# Designing an antibody Fv against Cystatin-B

Target, Cystatin-B: MMCGAPSATQPATAEIQAIADKVKSQLEEKENKTFPVFKAVEFKSQVVAGRNLFIKVQVDDDDFVHLRVFESLPHENKPLTLSSYQTNKSRHDELTYF

Starting Fv, numbered sequentially along each chain: VH: QVQLQESGPGLVKPSETLSLTCTVSGYSVNGNRAWGWIRQPPGKGLEWIGSINHKEITYYNPSLKTRVTISVDTSKNQFSLKLSSVTAADTAVYYCARIILRNIGGNIIVPRRVDIWGQGTMVTVSS VL: QSALTQPPSASGSPGQSVTISCTGTSSDIGKYGLVSWYQQHPGKAPKLMIYEGEYNPSGVPDRFSGSKSGNTASLTVSGLQAEDEADYYCSSAADGNTYVFGGGTKLTVL

Predicted complex (target, then binder):
Amino acid sequence: MMCGAPSATQPATAEIQAIADKVKSQLEEKENKTFPVFKAVEFKSQVVAGRNLFIKVQVDDDDFVHLRVFESLPHENKPLTLSSYQTNKSRHDELTYF
Amino acid sequence: QVQLQESGPGLVKPSETLSLTCTVSGYSVNGNRAWGWIRQPPGKGLEWIGSINHKEITYYNPSLKTRVTISVDTSKNQFSLKLSSVTAADTAVYYCARIILRNIGGNIIVPRRVDIWGQGTMVTVSS
Amino acid sequence: QSALTQPPSASGSPGQSVTISCTGTSSDIGKYGLVSWYQQHPGKAPKLMIYEGEYNPSGVPDRFSGSKSGNTASLTVSGLQAEDEADYYCSSAADGNTYVFGGGTKLTVL
Repeated sequence: MMCGAPSATQPATAEIQAIADKVKSQLEEKENKTFPVFKAVEFKSQVVAGRNLFIKVQVDDDDFVHLRVFESLPHENKPLTLSSYQTNKSRHDELTYF
Repeated sequence: QVQLQESGPGLVKPSETLSLTCTVSGYSVNGNRAWGWIRQPPGKGLEWIGSINHKEITYYNPSLKTRVTISVDTSKNQFSLKLSSVTAADTAVYYCARIILRNIGGNIIVPRRVDIWGQGTMVTVSS
Repeated sequence: QSALTQPPSASGSPGQSVTISCTGTSSDIGKYGLVSWYQQHPGKAPKLMIYEGEYNPSGVPDRFSGSKSGNTASLTVSGLQAEDEADYYCSSAADGNTYVFGGGTKLTVL
């Protein structure tokens, strides 16, 4: 499986917020809690037979999570997958590959 | 506005258990923070006792850990301290605290700062 | 004995600057760099003045400033005012997911 370099960090868009929302329940299950605040603020993308999206999501004042979301190729019609995440990040923490 | 308020007996007999409760208003104890206890003997400095996070994982000061239990009651939006087998050395002002956490990489999460303190409650250990 | 070392006292005249040091080890300040400073007036709870060695929380003026290098952090209070007379504590994350405080510094404004 071939991996491209991640893109530069970009501001989150409505599309990215919608993707974050679709994996929110996967995060809530893994963290065993609800996130009443879930605002995507930035993202990066990486080509991987589909794409990996690295999304910075604000979950509270000065409290962020970084998500890795796998989006398969369009014709595969697979649901978005929360592949990995990091909690307790700050606004100053850069999105990186993880 | 988030506020923390300590409650519990101000006088505890030696060898008994000190029991304090912190009531949190304006924020859920099930939020992505930690909740802690810090004490200050009269005329002396601050000493961290321990903390509990939203996953109910606890971390205690090694010098106290055999005597300390910290727990959360999400239904009352409270957290508590029990310190067993107290002596006069446990006489102090006890503060409850909200602790902001920091992921330092590899999902290793450590205490970052105390951003909100309770007003403190004096506990005297005396016969 | 506290895990972080502070001078027991410091003093200055109104308008001057005073620097308070906080020295830890490679198991706390030197490893994590997560140093906070708290101001405590008599009979009151501590108040956060600086976090992560250099950042001011909302409502704390920039005449309170912090720095860190290696195992040592510093709090500088410039333009000293009478209300700055208080006890000052540093703190740090430490190994074993613990939190440690310095012994405190009594700042006197002459």

All structures and binding outcomes here are a model's in silico predictions rather than measurements.

## Heavy CDR1, heavy CDR3 and the light chain

Problem 1. How does the starting design respond to heavy G31Y in CDR1 and heavy R102N in CDR3?

Solution. The step is computed to be favorable and becomes the running best. Glycine only grazes target K33, whereas tyrosine packs against target K33 and P36 and hydrogen-bonds to K33 through its backbone. Heavy positions 102 and 112 lose salt bridges to target D93 and D62, respectively. The added packing may outweigh those losses, though neither mutation is tested alone.

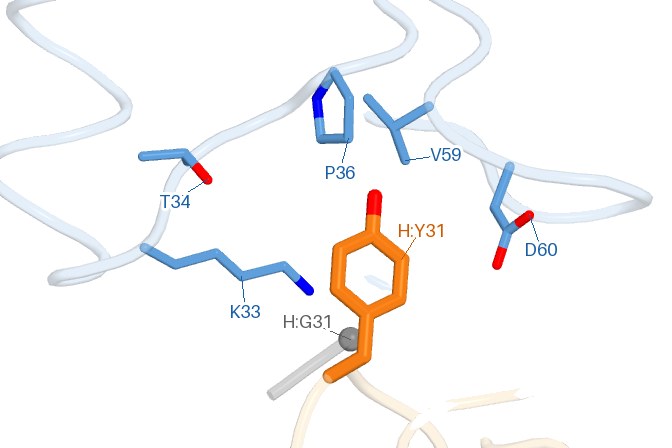
Heavy G31Y near target K33 and P36, with the old side chain gray, the new one orange and target residues blue. In every panel, a dashed line is a polar contact in that particular model; a bond that most other predictions lack is treated as absent in the text.

Problem 2. What follows from heavy N103G in CDR3, light Y51V in the framework and light Y55L in CDR2?

Solution. The calculation strongly disfavors them and finds no reliable pose. In the running best, heavy N103 lies along target T87, N88 and K89, hydrogen-bonding to the T87 backbone, while both light tyrosines meet target H92. Losing the amide, the rings or both could be responsible.

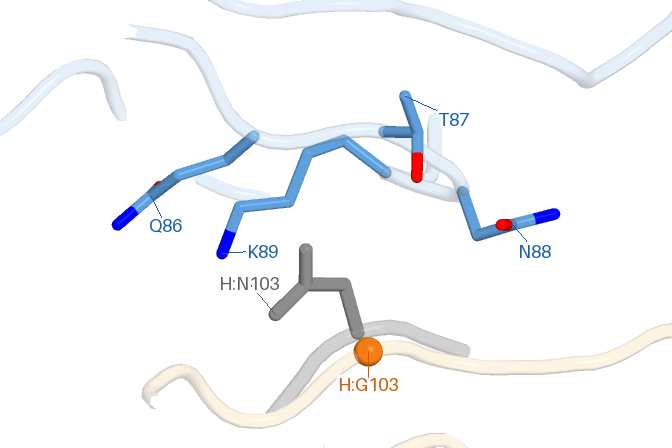
Heavy N103G laid onto the earlier pose, beside target T87, N88 and K89.

Problem 3. How do heavy Y31D and R33I in CDR1 fare with G105R and I109L in CDR3?

Solution. They are computed to be highly unfavorable, and the docking is uncertain. The step removes the heavy Y31 ring and the salt bridge from heavy R33 to target D60. It also brings negative charge toward that acidic patch, which plausibly repels it.

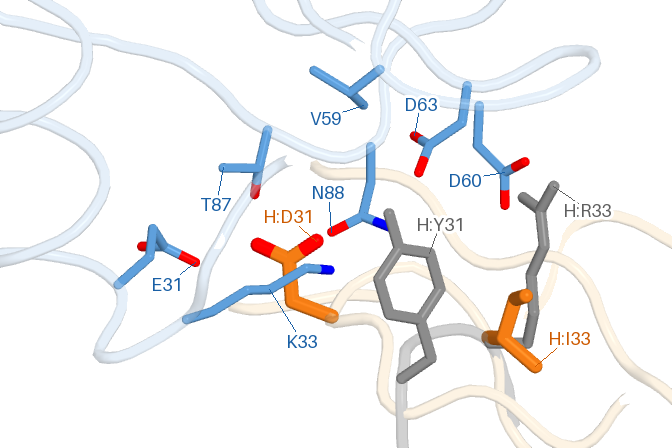
Heavy Y31D and R33I laid onto the earlier pose, near target K33, D60 and D63.

Problem 4. What about heavy Y27D in CDR1, together with G105N and I109V?

Solution. This set is strongly disfavored, with no dependable placement. Heavy Y27 hydrogen-bonds to target D60, so aspartate there could set acid against acid. Valine also shortens the side chain resting on target N88, and the effects cannot be separated.

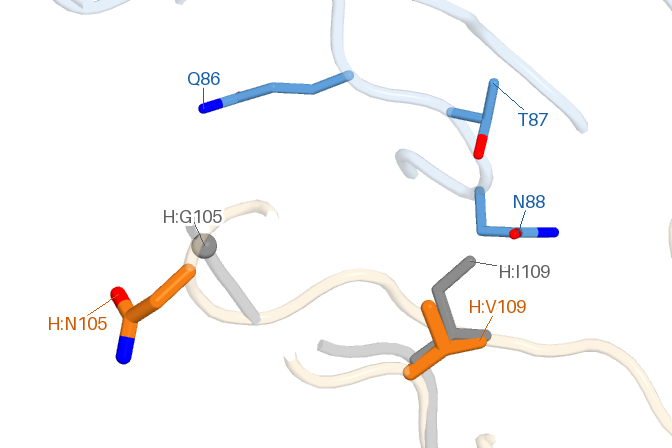
Heavy I109V and G105N with target Q86, T87 and N88.

Problem 5. What is the effect of heavy S28P and N32L in CDR1, heavy I100K in CDR3 and light Y55R?

Solution. The calculation favors this step, and all four mutations are carried forward. Heavy L32 trades a hydrogen bond to target D63 for packing against D60 and D63, and its backbone bonds to target N88. Heavy K100 reaches the backbone of target D62, where isoleucine makes no lasting contact; a long, positive side chain should suit this acidic stretch. Light R55 adds a hydrogen bond to target H92, while heavy P28 stays out of steady contact. No single mutation can take the credit.

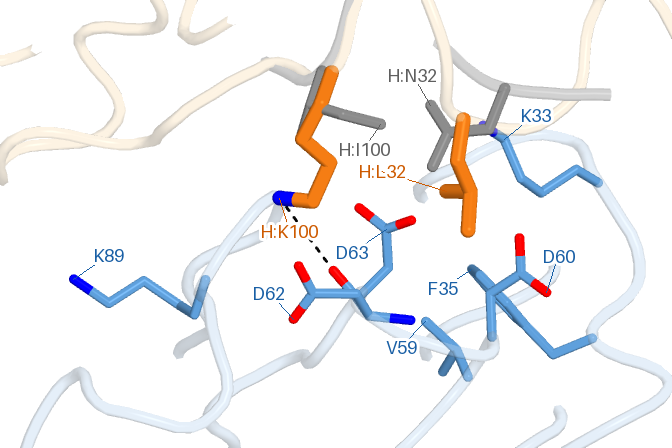
Heavy N32L and I100K with target D60, D62 and D63.

Problem 6. What happens with the reversal heavy L32N, plus N107G and R112S in CDR3?

Solution. Predicted binding is about unchanged, so the running best stays. Heavy N32 hydrogen-bonds to target K33 and D63, and heavy K100 and N102 gain bonds to target S90. These may offset the bonds lost between heavy N107 and the backbone of target Y85 and T87. Heavy R112 has little contact to lose.

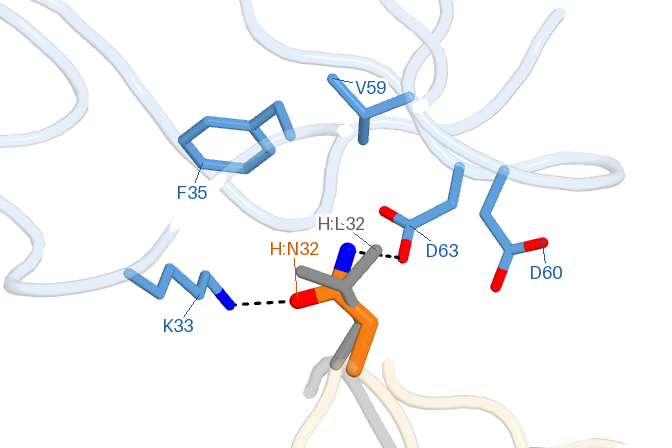
Heavy L32N with target K33, D60 and D63.

Problem 7. How does the pair heavy Y31E and N103R compare with the running best?

Solution. It is computed to be very unfavorable, and no trustworthy pose emerges. Glutamate replaces a ring lying against target K33, F35, P36 and D60. Arginine may be too long to copy the close fit of heavy N103 against the target backbone.

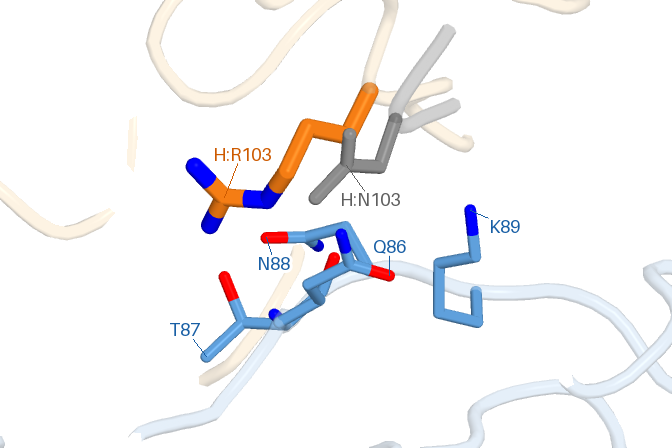
Heavy N103R laid onto the earlier pose, beside target T87, N88 and K89.

Problem 8. And heavy Y31S combined with I109L?

Solution. The calculation is roughly neutral, and the step is not kept. Heavy L109 packs against target N88 as isoleucine does. Serine gives up the ring's contacts, and heavy R33 loses its bridge to target D60. However, heavy L32 shifts onto target F35 and heavy H54 bonds to target E31, perhaps compensating. Tyrosine is therefore replaceable in this setting.

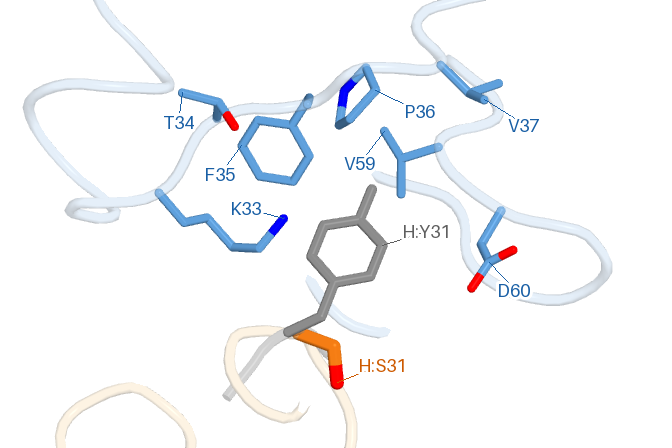
Heavy Y31S with target K33, F35, P36 and D60.

Problem 9. What do K100L, L101Q and R112V do within heavy CDR3?

Solution. They are heavily disfavored by the calculation, leaving the complex unresolved. Leucine cannot supply the hydrogen bond from heavy K100 to target D62, and glutamine puts a polar group where heavy L101 packs against target N88. Since heavy R112S is tolerated in step 6, those two mutations seem the likelier causes.

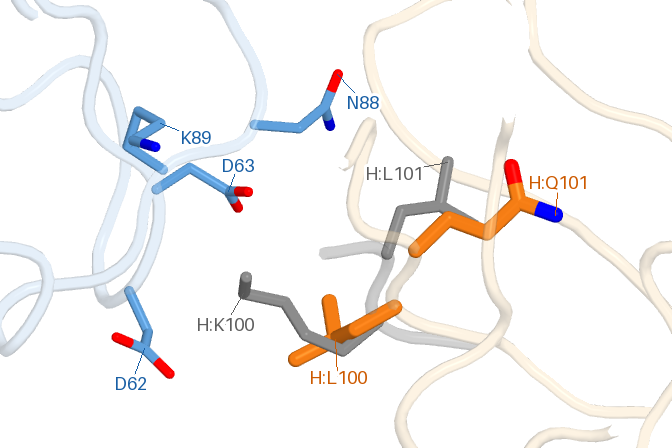
Heavy K100L and L101Q laid onto the earlier pose, near target D62, D63 and N88.

## Heavy CDR2 and its neighboring loops

Problem 10. How do heavy H54N and K55N in CDR2 fare alongside Y27S and I109T?

Solution. The step is computed to be strongly unfavorable. Heavy N55 loses the salt bridge to target E31, and heavy S27 falls short of target D60, although heavy T109 still rests on target N88. The unchanged heavy Y31 also comes away from target F35 and P36, suggesting a wider disturbance.

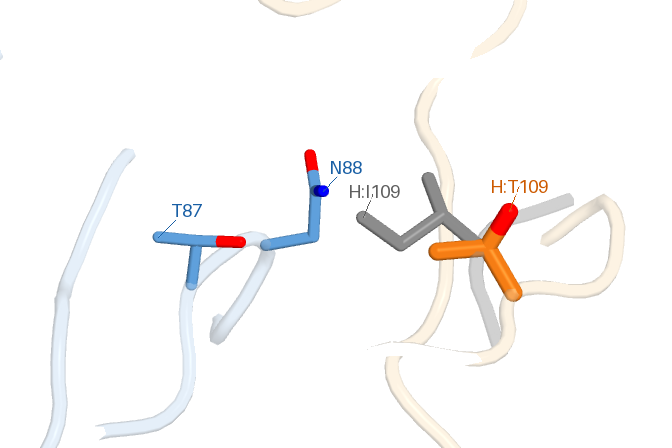
Heavy I109T with target T87 and N88.

Problem 11. What if heavy Y27S is paired with G106K in CDR3?

Solution. The calculation disfavors the pair. Heavy position 106 only brushes target Q86 with either residue. Serine again loses target D60, and heavy Y31 gains a hydrogen bond to D60 while releasing target K33 and F35. Heavy Y27 may thus help position the rest of its loop.

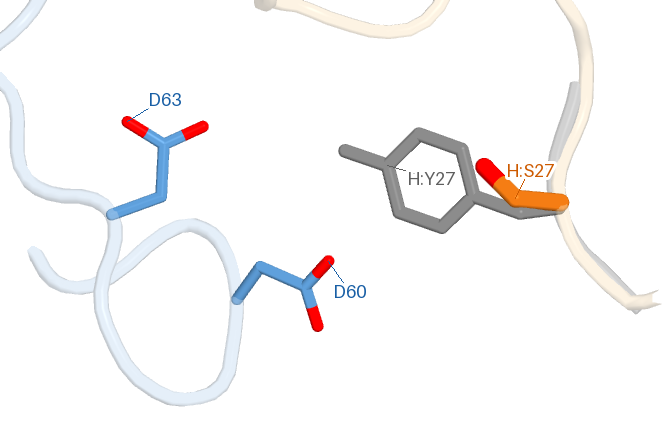
Heavy Y27S with target D60 and D63.

Problem 12. What comes of heavy K55W, with heavy V114I and light A93S in the two CDR3 loops?

Solution. Computed to be favorable, these mutations give a new running best. Tryptophan replaces the salt bridge to target E31 with a hydrogen bond and packs against target E31 and T87, its indole offering both a donor and a broad face. Nearby, heavy H54 gains bonds to target K33 and N88, while light R55 loses its bond to target H92. The other mutated residues make no steady target contact, so heavy W55 is the likeliest contributor, though it is not isolated.

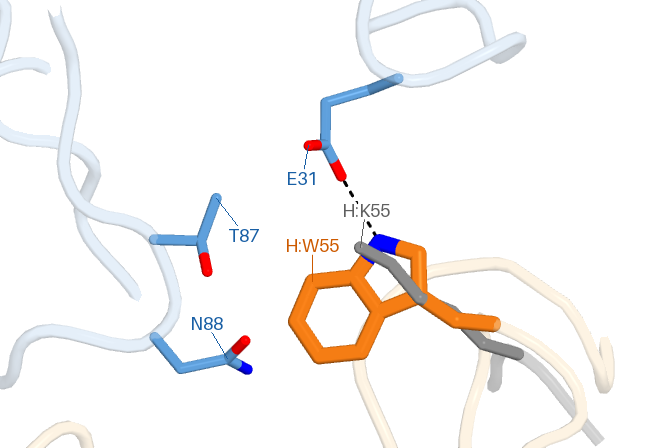
Heavy K55W with target E31, T87 and N88.

Problem 13. How does the design respond to heavy Y27R, L32F and W55Y?

Solution. The combination is strongly disfavored. Heavy R27 forms a salt bridge to target D60, and heavy F32 reaches target F35, V59 and V65. Yet heavy Y31 loses its packing against target F35 and P36, and heavy Y55 keeps only the hydrogen bond to target E31. Attractive new contacts may come at the expense of their neighbors.

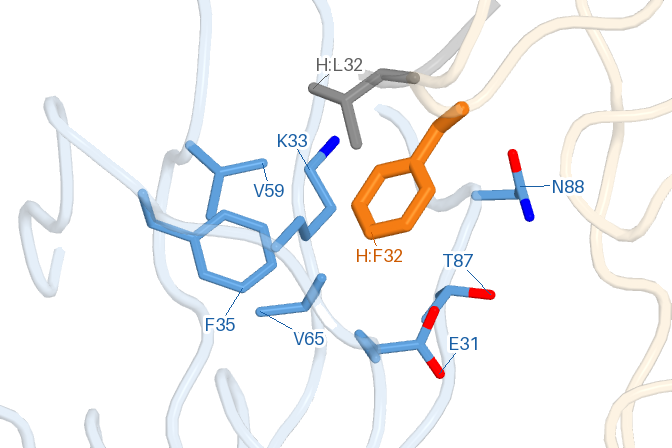
Heavy L32F with target K33, F35, V59, V65 and T87.

## Heavy CDR3 around target D62 and N88

Problem 14. What results from heavy Y31G, N102F, G105R and R113G?

Solution. The step is computed to be highly unfavorable, with no convincing pose. It removes the heavy Y31 ring and the salt bridge from heavy R113 to target D62, and adds bulk at two positions that scarcely meet the target. The new glycines may also loosen their loops.

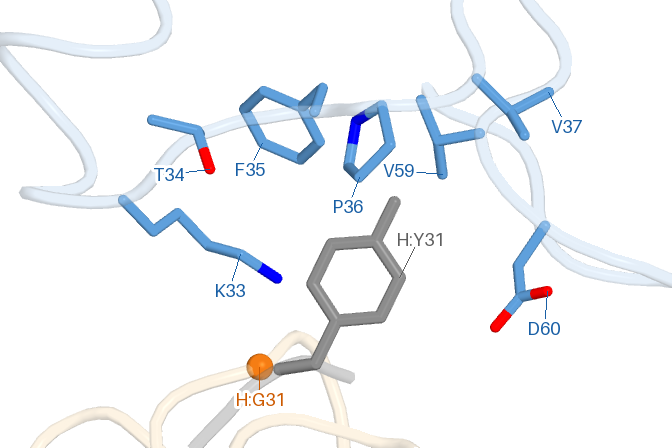
Heavy Y31G with target K33, F35, P36 and D60.

Problem 15. Where do heavy W55N and I109Q leave the design?

Solution. They are disfavored by the calculation. Heavy Q109 adds hydrogen bonds to target T87 and N88, but heavy N55 loses hold of target E31 and T87, and heavy H54 lets go of target K33. The new bonds apparently fail to replace what the indole provides.

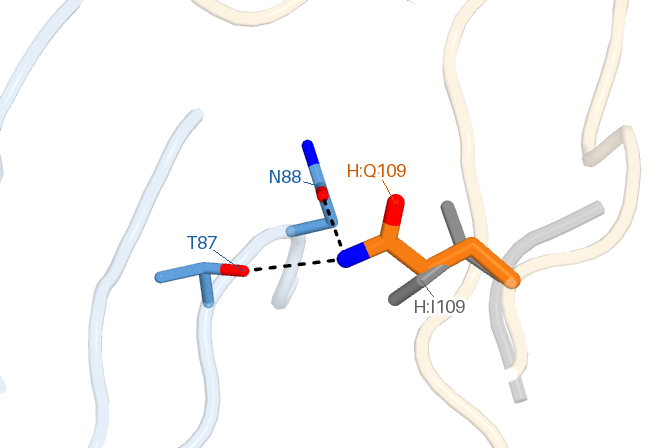
Heavy I109Q with target T87 and N88.

Problem 16. What is the outcome of heavy L101V, I109V and R112F?

Solution. The calculation rates them very unfavorable and cannot place the Fv reliably. Heavy L101 and I109 both lean on target N88, so shortening them together may leave a gap. Phenylalanine also removes a positive charge near target D62.

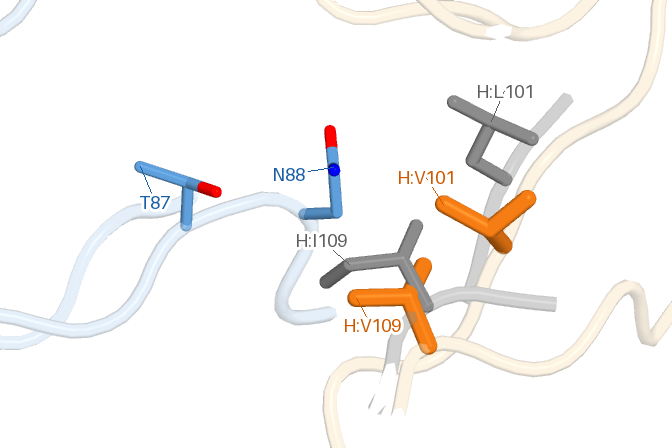
Heavy L101V and I109V with target T87 and N88.

Problem 17. How about heavy L101W with light R55S?

Solution. This pair is strongly disfavored, and its binding mode is uncertain. Light R55 only skims target H92 in the running best, so suspicion falls on tryptophan, which may be too large for leucine's place against target N88.

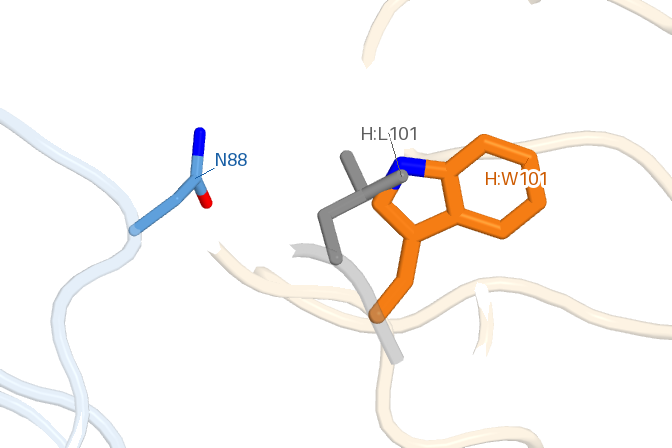
Heavy L101W with target N88.

Problem 18. What do heavy L101M, N103G, G106A and R113N do together?

Solution. They are computed to be strongly unfavorable. Heavy M101 still packs against target N88, but heavy G103 makes only a backbone bond to target K89, and heavy N113 loses the bridge to target D62. The pose shifts and some heavy CDR1 contacts disappear, suggesting that CDR3 helps orient the whole interface.

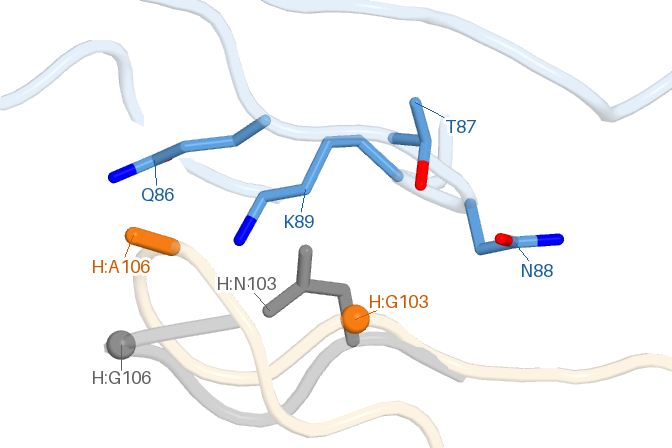
Heavy N103G and G106A with target Q86, T87, N88 and K89.

## The whole interface

The overall best is the design from step 12. It carries heavy S28P, G31Y, N32L, K55W, I100K, R102N and V114I, with light Y55R and A93S. The calculation strongly favors it over the start, and its predicted interface is moderately confident.

Final design: VH: QVQLQESGPGLVKPSETLSLTCTVSGYPVNYLRAWGWIRQPPGKGLEWIGSINHWEITYYNPSLKTRVTISVDTSKNQFSLKLSSVTAADTAVYYCARIKLNNIGGNIIVPRRIDIWGQGTMVTVSS VL: QSALTQPPSASGSPGQSVTISCTGTSSDIGKYGLVSWYQQHPGKAPKLMIYEGERNPSGVPDRFSGSKSGNTASLTVSGLQAEDEADYYCSSSADGNTYVFGGGTKLTVL

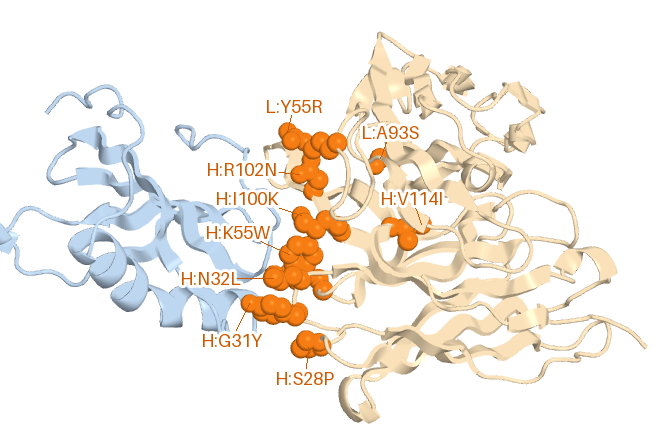
The final complex, with the target pale blue, the binder pale orange and side chains that differ from the start as orange spheres.

The predictions favor a binder led by its heavy chain. The acidic patch of target D60, D62 and D63 suits positive side chains at heavy 33, 100 and 113, with tyrosine at heavy 27. Tyrosine at heavy 31 covers target K33, F35 and P36, with leucine beside it at heavy 32, although serine and asparagine, respectively, are tolerated in combination with other mutations. Target E31 and T87 suit a large aromatic donor, tryptophan, at heavy 55. Around target N88, the preference is for asparagine at heavy 103 to bond with the backbone, leucine at heavy 101, and isoleucine or leucine at heavy 109.

The predictions disfavor designs with acids at heavy 27 or 31, replacements of heavy Y27, L101 or N103, asparagine at heavy 55, or loss of the positive charges at heavy 33, 100 or 113. Because every step combines mutations, each preference remains an inference.